User: My target is the J domain of the chaperone DnaJ from Vesicomyosocius okutanii subsp. Calyptogena okutanii, and my binder is an antibody Fv.

Target: DFYEILGIAKNTDVKQIKKAYKRLAMKHHPDRVKDNKELAEKKFKEIQKAYAILSDTQKRQAYDQFG

Starting Fv: VH: EVQLVQSGAEVKKPGSSVKVSCKASGYIFLFHAISWVRQAPGQGLEWMGEIYTVSDTAYYAQKFQGRVTITADESTSTAYMELSSLRSEDTAVYYCARAGLFPGLLAYWGQGTLVTVSS VL: NFMLTQPHSVSESPGKTVTISCTRSSGSISKYYVQWYQQRPGSAPTTVIYRGNKRPSGVPDRFSGSIDSSSNSASLTISGLKTEDEADYYCQSYDSSLKASVFGGGTKLTVL

Predicted starting complex, target first:
Amino acid sequence: DFYEILGIAKNTDVKQIKKAYKRLAMKHHPDRVKDNKELAEKKFKEIQKAYAILSDTQKRQAYDQFG
Amino acid sequence: EVQLVQSGAEVKKPGSSVKVSCKASGYIFLFHAISWVRQAPGQGLEWMGEIYTVSDTAYYAQKFQGRVTITADESTSTAYMELSSLRSEDTAVYYCARAGLFPGLLAYWGQGTLVTVSS
Amino acid sequence: NFMLTQPHSVSESPGKTVTISCTRSSGSISKYYVQWYQQRPGSAPTTVIYRGNKRPSGVPDRFSGSIDSSSNSASLTISGLKTEDEADYYCQSYDSSLKASVFGGGTKLTVL
Repeated sequence: DFYEILGIAKNTDVKQIKKAYKRLAMKHHPDRVKDNKELAEKKFKEIQKAYAILSDTQKRQAYDQFG
Repeated sequence: EVQLVQSGAEVKKPGSSVKVSCKASGYIFLFHAISWVRQAPGQGLEWMGEIYTVSDTAYYAQKFQGRVTITADESTSTAYMELSSLRSEDTAVYYCARAGLFPGLLAYWGQGTLVTVSS
Repeated sequence: NFMLTQPHSVSESPGKTVTISCTRSSGSISKYYVQWYQQRPGSAPTTVIYRGNKRPSGVPDRFSGSIDSSSNSASLTISGLKTEDEADYYCQSYDSSLKASVFGGGTKLTVL
């Protein structure tokens, strides 16, 4: 769940979604992790994917409407 | 498609400064750092520094510390490199390159900007 | 701060195999990823090897990379040399503790 990945509520506005992404991206950046870089890279990609979908109005609407 | 489009060639006098721009498109700007690499005529590639666009934090090669400033503007998806106190040995082609998920890989390069420093 | 040392030039005949070395002066070559770039005159560099031994899409499988911890070096090997392989080749490594990238001095490959 992309909302869980970013640690945000489903009604979070785009400005706050960006703030969540920036905080998590800085915390989990592979360059800041000394060990287990492969796991850090995987988690970083997950955070970026969540942001790419939730920060775009049309992509977010499609994601929310899975039916 | 990922593109990095740089500003045009410049001719500068010794002692002045130059600021080269690098407009990124085709990806989310905050996802990747931008590195700057120069190449003097007939010489090899020289890393100058990089900016992590997500944190707006730049890191510089020791040789350029104090003379180079690397910045980014998220609203225009543009990175900048400013080199001050120019000398003739700063004549080079300056490249921007998109660093990948891991900082070492420079997968996409701009077309290069020739900066000529002459009296 | 460390250096990456490459031979200044190498040459070999078409169809043969060439290996270009990249030796790290201090610290372990295997601790950080090594990239290899090809640059033709008048053009920006392009990646031929990343993460020591991986090829980007579109790079022929005759390009390969390896790491040798005992000699503290990386190698780019080009088999089945073609005249189009004539270019300058640079190794590059990033040191995350220094937040710095270093290029080797470059190797001019001539295909005779």

Where is the site?

Model: It spans a helical surface, including Tyr21, Phe44 and Tyr51, and the loop around Asp31. Target residues have no prefix, while H: and L: mark the antibody's heavy and light chains, each numbered sequentially. All structures and binding effects here are predictions, not experimental findings. Each round is compared with the template, the best design so far.

User: What does L:G52D do?

Model: L:G52D ranks higher and becomes the template. Neither glycine nor aspartate at this CDR-L2 position holds a steady contact with the target, though L:Tyr33 now rests against Lys37. The benefit may be indirect, or reflect an acid's attraction to this lysine-rich loop.

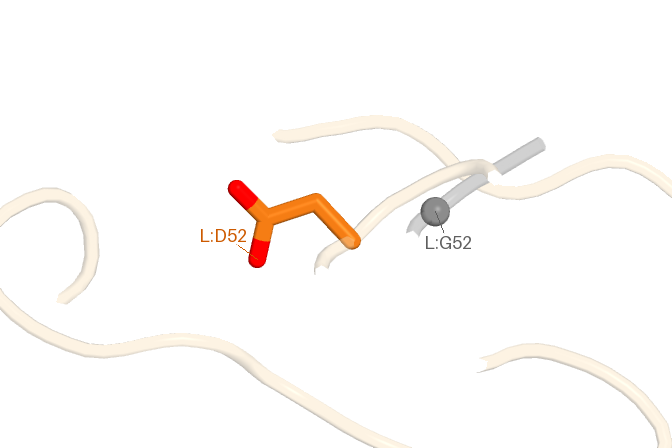
L:G52D is shown with the old residue gray and the new one orange; target residues, blue in close-ups, are too distant to appear. Dashes in these pictures mark polar contacts in a single prediction; the text counts only contacts that most of the models share.

User: And H:F31Y?

Model: H:F31Y ranks far lower. In CDR-H1, H:Phe31 nestles among Tyr21, Gln48, Tyr51 and Ala52, with a backbone hydrogen bond to Gln48. The variant cannot be placed reliably, so it is only an inference that this snug site has trouble accommodating a hydroxyl.

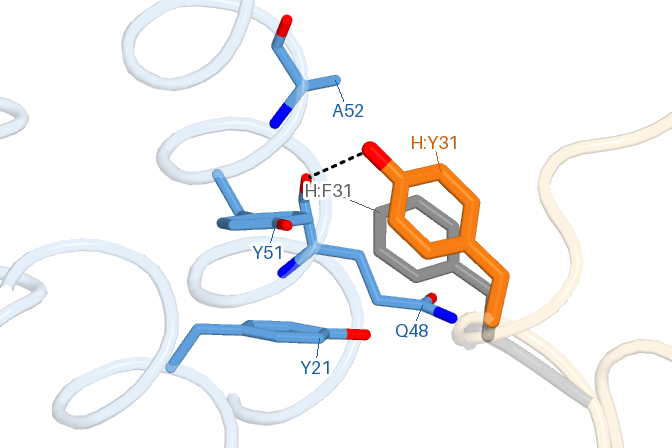
H:F31Y is shown with Tyr21, Gln48, Tyr51 and Ala52.

User: What about reversing a charge with L:R51E?

Model: L:R51E ranks about the same, so the template stays. This CDR-L2 residue trades a salt bridge with Glu41 for one with Lys37. Like charges also end up close together, L:Glu51 by Glu41 and L:Lys54 by Lys37, with no evident net cost.

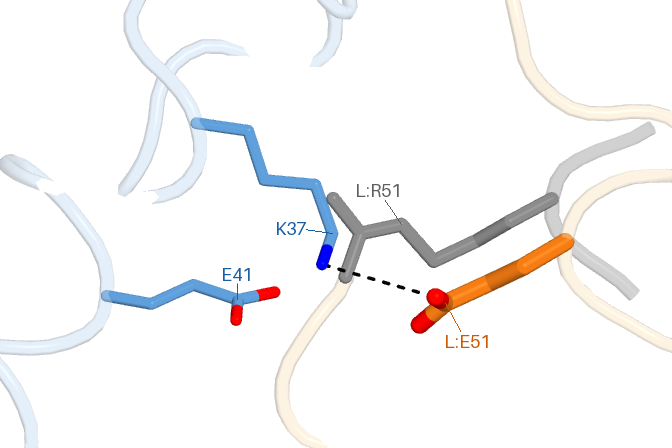
L:R51E is shown with Lys37 and Glu41.

User: How does H:I28E fare?

Model: H:I28E is strongly disfavored by the calculation. H:Ile28 in CDR-H1 lies against Ala52, and the variant has no dependable predicted arrangement. A carboxylate is probably a poor partner for alanine's methyl group.

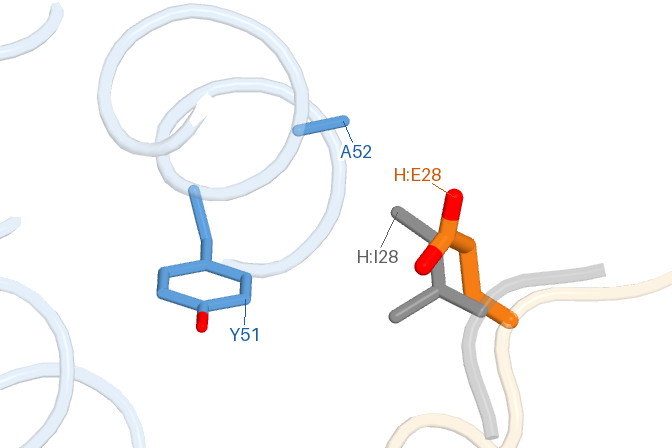
H:I28E is shown with Tyr51 and Ala52.

User: What happens with H:I28P + L:Y33F + L:S96I?

Model: H:I28P + L:Y33F + L:S96I ranks far lower. In the template, H:Ile28 meets Ala52, L:Tyr33 meets Lys37 and L:Ser96 grazes Asp31. The variant's placement is uncertain. Proline might distort CDR-H1, but this round cannot single out one mutation.

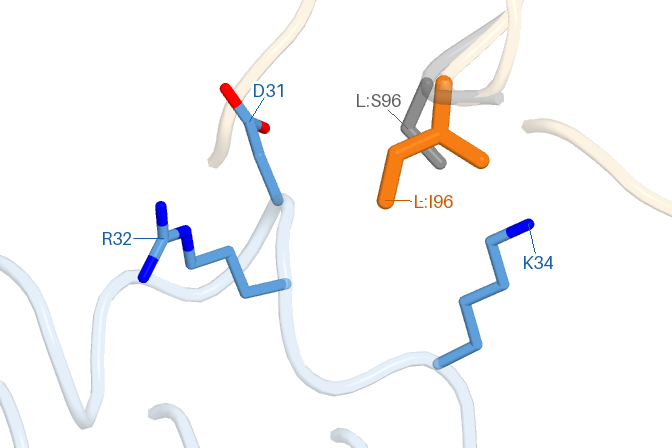
L:S96I is laid onto the template's pose beside Asp31, Arg32 and Lys34.

User: And H:L30T?

Model: The calculation strongly disfavors H:L30T. H:Leu30 in CDR-H1 leans on Lys18 and Lys22, whose long hydrocarbon stems can suit a nonpolar neighbor. The shorter, more polar threonine may cover them poorly, though there is no trustworthy model of the variant complex to confirm it.

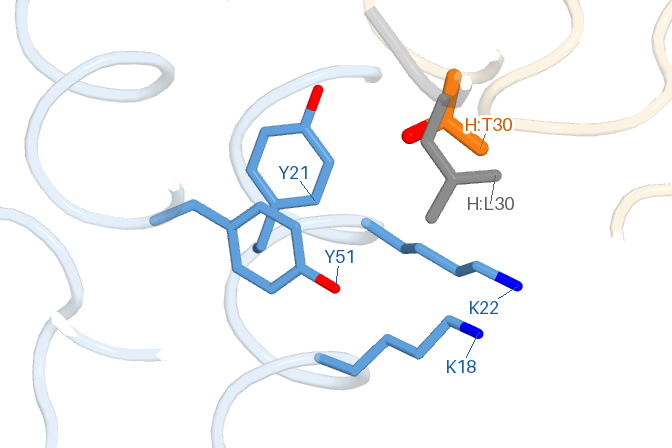
H:L30T is shown with Lys18, Tyr21, Lys22 and Tyr51.

User: What does L:Y94K do?

Model: L:Y94K leaves the ranking essentially unchanged and is not kept. In this template, L:Tyr94 of CDR-L3 has no lasting target contact. Lysine forms a salt bridge with Asp31, and H:Leu30 gains a backbone hydrogen bond to Tyr21. These added contacts do not explain the level result.

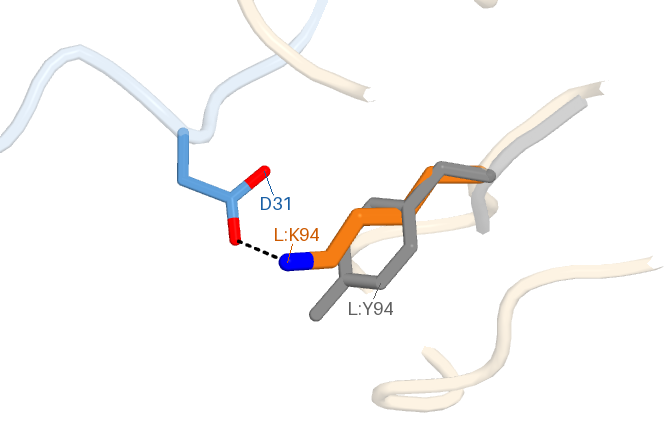
L:Y94K is shown with Asp31.

User: How about H:P103S?

Model: H:P103S ranks far higher and becomes the template. The CDR-H3 proline only brushes Asp31, and serine only brushes Arg32. Nearby, however, H:Gly100 and H:Leu101 gain backbone hydrogen bonds to Arg32, while H:Leu30 gains one to Tyr21. Removing proline's rigid ring plausibly lets CDR-H3 settle around the arginine.

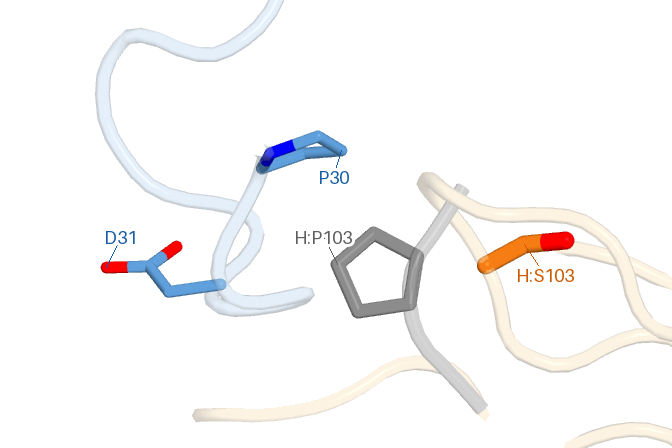
H:P103S is shown with Pro30 and Asp31.

User: What comes of H:S55D + H:G104I + L:S30G?

Model: H:S55D + H:G104I + L:S30G is heavily disfavored. Beforehand, H:Ser55 sits against Met26, H:Gly104 skims Arg32 and L:Ser30 has a backbone hydrogen bond to Lys34. Afterward, no convincing complex emerges. Charge beside methionine, bulk in CDR-H3 or a looser CDR-L1 could each contribute.

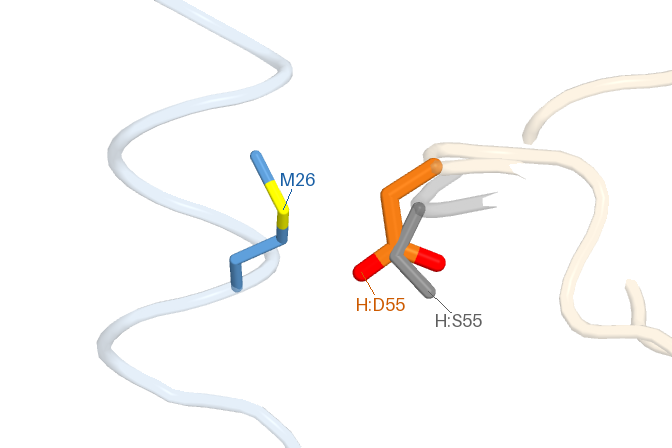
H:S55D is laid onto the template's pose beside Met26.

User: What about going back with L:D52G?

Model: L:D52G ranks lower, so aspartate stays. In the current template it forms a salt bridge with Lys34, which glycine cannot make. The binder shifts, and Arg32 loses its salt bridge with H:Glu50 and its hydrogen bonds with H:Tyr52 and H:Gly100. L:Arg51 also approaches the like-charged Lys45. New contacts from H:Phe102 to Ala40 and L:Ser96 to Lys37 apparently do not compensate, suggesting that the aspartate helps hold the binder in register with the loop.

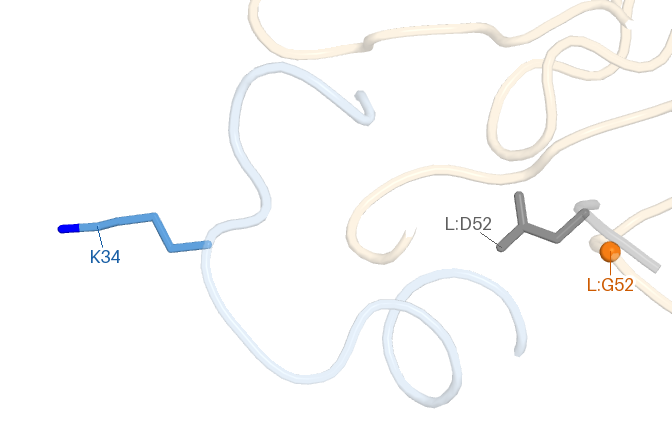
L:D52G is shown with Lys34.

User: And H:G100D + L:R51H + L:S96K?

Model: H:G100D + L:R51H + L:S96K is favored by the calculation and becomes the template. Where L:Ser96 only grazes Asp31 and Val33, lysine lies against both and forms a salt bridge with Asp31. H:Asp100 keeps the backbone hydrogen bond to Arg32, while L:His51 gives up the bridge to Glu41. The lysine offers a plausible explanation, but its effect is not isolated.

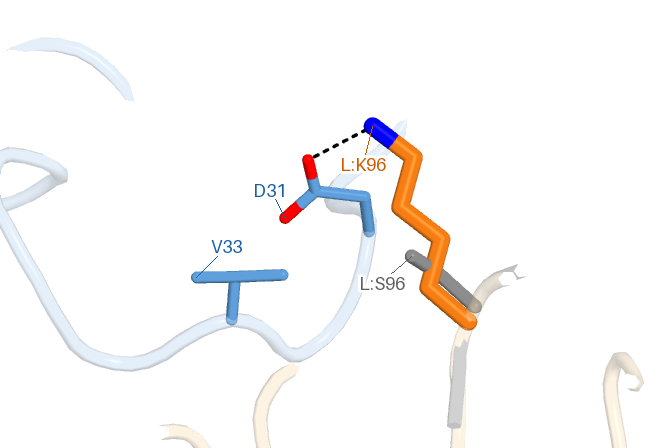
L:S96K is shown with Asp31 and Val33.

User: How does H:S55K + H:A99L + H:L101E fare?

Model: H:S55K + H:A99L + H:L101E ranks far lower. H:Lys55 still meets Met26, but H:Leu99 loses alanine's light touch on Arg32. Replacing H:Leu101 removes its packing with Phe44 and its backbone hydrogen bond to Arg32, leaving glutamate at the edge of Met26 and His29. H:Asp100 also loses its bond to Arg32, and L:Lys96 leaves Val33. A charge may be unsuitable beside Phe44, although the other mutations could share the blame.

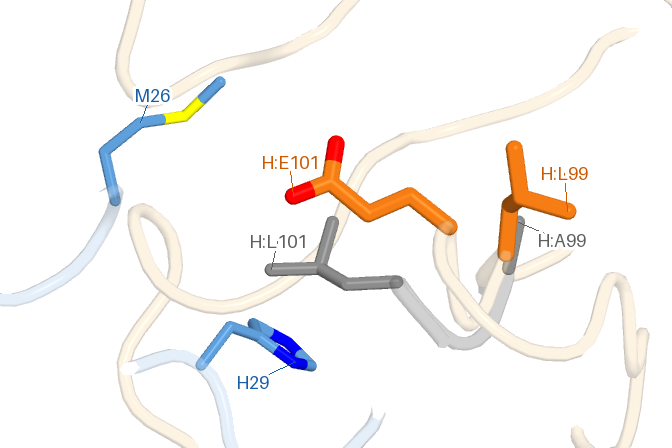
H:L101E + H:A99L is shown with Met26 and His29, with the old binder laid onto the new pose.

User: What about H:F102Y + L:S30Q + L:K96F?

Model: The calculation strongly disfavors H:F102Y + L:S30Q + L:K96F. H:Phe102 contacts Pro30, Glu41, Phe44 and Lys45 and has a backbone hydrogen bond to Lys37, whereas tyrosine retains only Pro30 and Glu41. L:Phe96 still touches Asp31 but lacks the salt bridge and the Val33 contact. L:Gln30 preserves the backbone bond to Lys34. Either the added hydroxyl or the lost charge could matter, and this round cannot separate them.

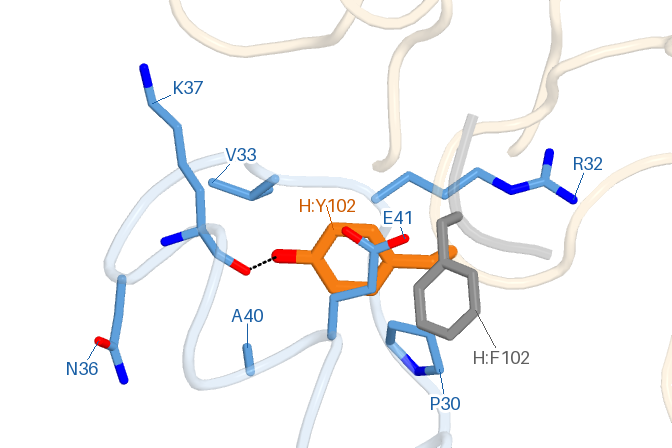
H:F102Y is shown with nearby residues including Pro30, Lys37 and Glu41.

User: And H:A99Q?

Model: H:A99Q ranks lower. Both residues make only glancing contact with Arg32, but H:Asp100 loses its backbone hydrogen bond there and L:Lys96 leaves Val33. The same losses accompany the variant containing H:A99L, suggesting that bulk at the base of CDR-H3 disturbs the fit around the target loop.

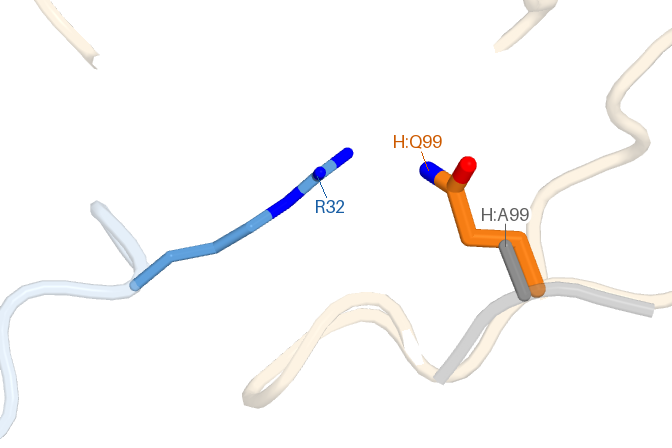
H:A99Q is shown with Arg32.

User: What does H:I28V + H:F31Y + H:A33T do?

Model: H:I28V + H:F31Y + H:A33T ranks far lower. Both H:Val28 and H:Tyr31 lose Ala52, though the tyrosine stays against Tyr21, Gln48 and Tyr51 and hydrogen-bonds to the Gln48 backbone. H:Leu30 loses its Lys18 contact and its bond to Tyr21. In exchange, H:Thr33 hydrogen-bonds to Arg32, which alanine scarcely reaches, and CDR-H3 adds packing with Pro30, Lys37 and Ala40. Poorer seating of CDR-H1 probably outweighs these gains. H:F31Y is strongly disfavored alone in an earlier template, but the other mutations' shares are unknown.

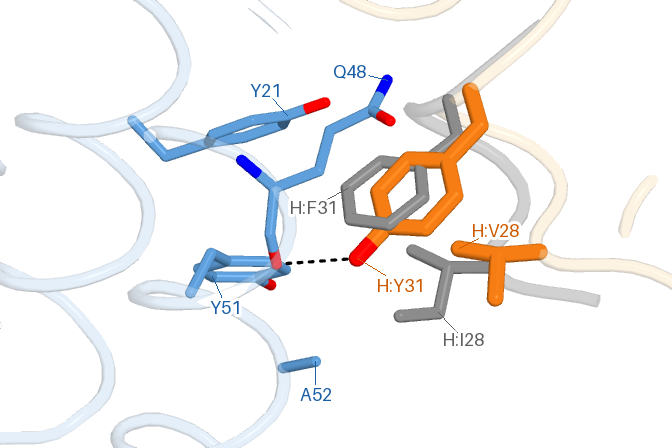
H:F31Y + H:I28V is shown with Tyr21, Gln48, Tyr51 and Ala52.

User: Which design is best overall?

Model: The template carrying H:G100D + H:P103S + L:R51H + L:G52D + L:S96K. It ranks far higher than the start, and its interface is confidently predicted.

Final Fv: VH: EVQLVQSGAEVKKPGSSVKVSCKASGYIFLFHAISWVRQAPGQGLEWMGEIYTVSDTAYYAQKFQGRVTITADESTSTAYMELSSLRSEDTAVYYCARADLFSGLLAYWGQGTLVTVSS VL: NFMLTQPHSVSESPGKTVTISCTRSSGSISKYYVQWYQQRPGSAPTTVIYHDNKRPSGVPDRFSGSIDSSSNSASLTISGLKTEDEADYYCQSYDKSLKASVFGGGTKLTVL

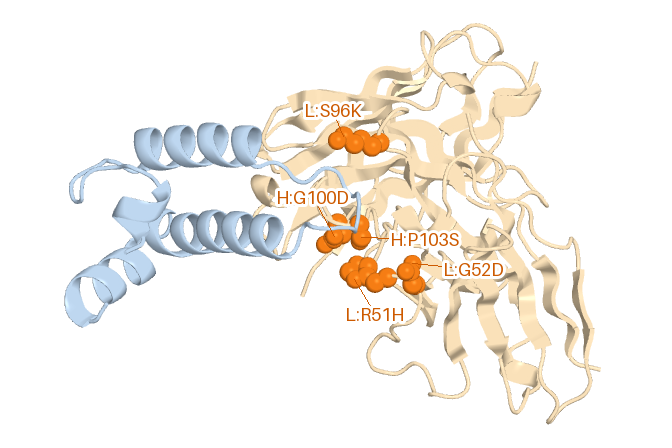
The final complex is shown with the target pale blue, the binder pale orange and side chains that differ from the start as orange spheres.

User: What does this target want from a binder?

Model: On the helices, the predictions favor nonpolar side chains: H:Ile28 at Ala52, H:Leu30 along Lys18 and Lys22, H:Phe31 by Tyr21 and Tyr51, and H:Leu101 and H:Phe102 at Phe44. H:Glu74 pairs with those same lysines, though no round tests it.

At the loop, they favor complementary charges and backbone hydrogen bonds. L:Asp52 meets Lys34 and L:Lys96 meets Asp31, while Arg32 is held by H:Glu50, H:Tyr52 and the CDR-H3 backbone, with small residues at H:Ala99 and H:Ser103.

They argue against charge in place of H:Ile28, a short polar replacement for H:Leu30, a hydroxyl on H:Phe31, bulk at H:Ala99, proline in place of H:Ser103 and removal of the acid at L:Asp52. Evidence against making H:Leu101 or H:Phe102 more polar comes only from combined mutations and is less certain.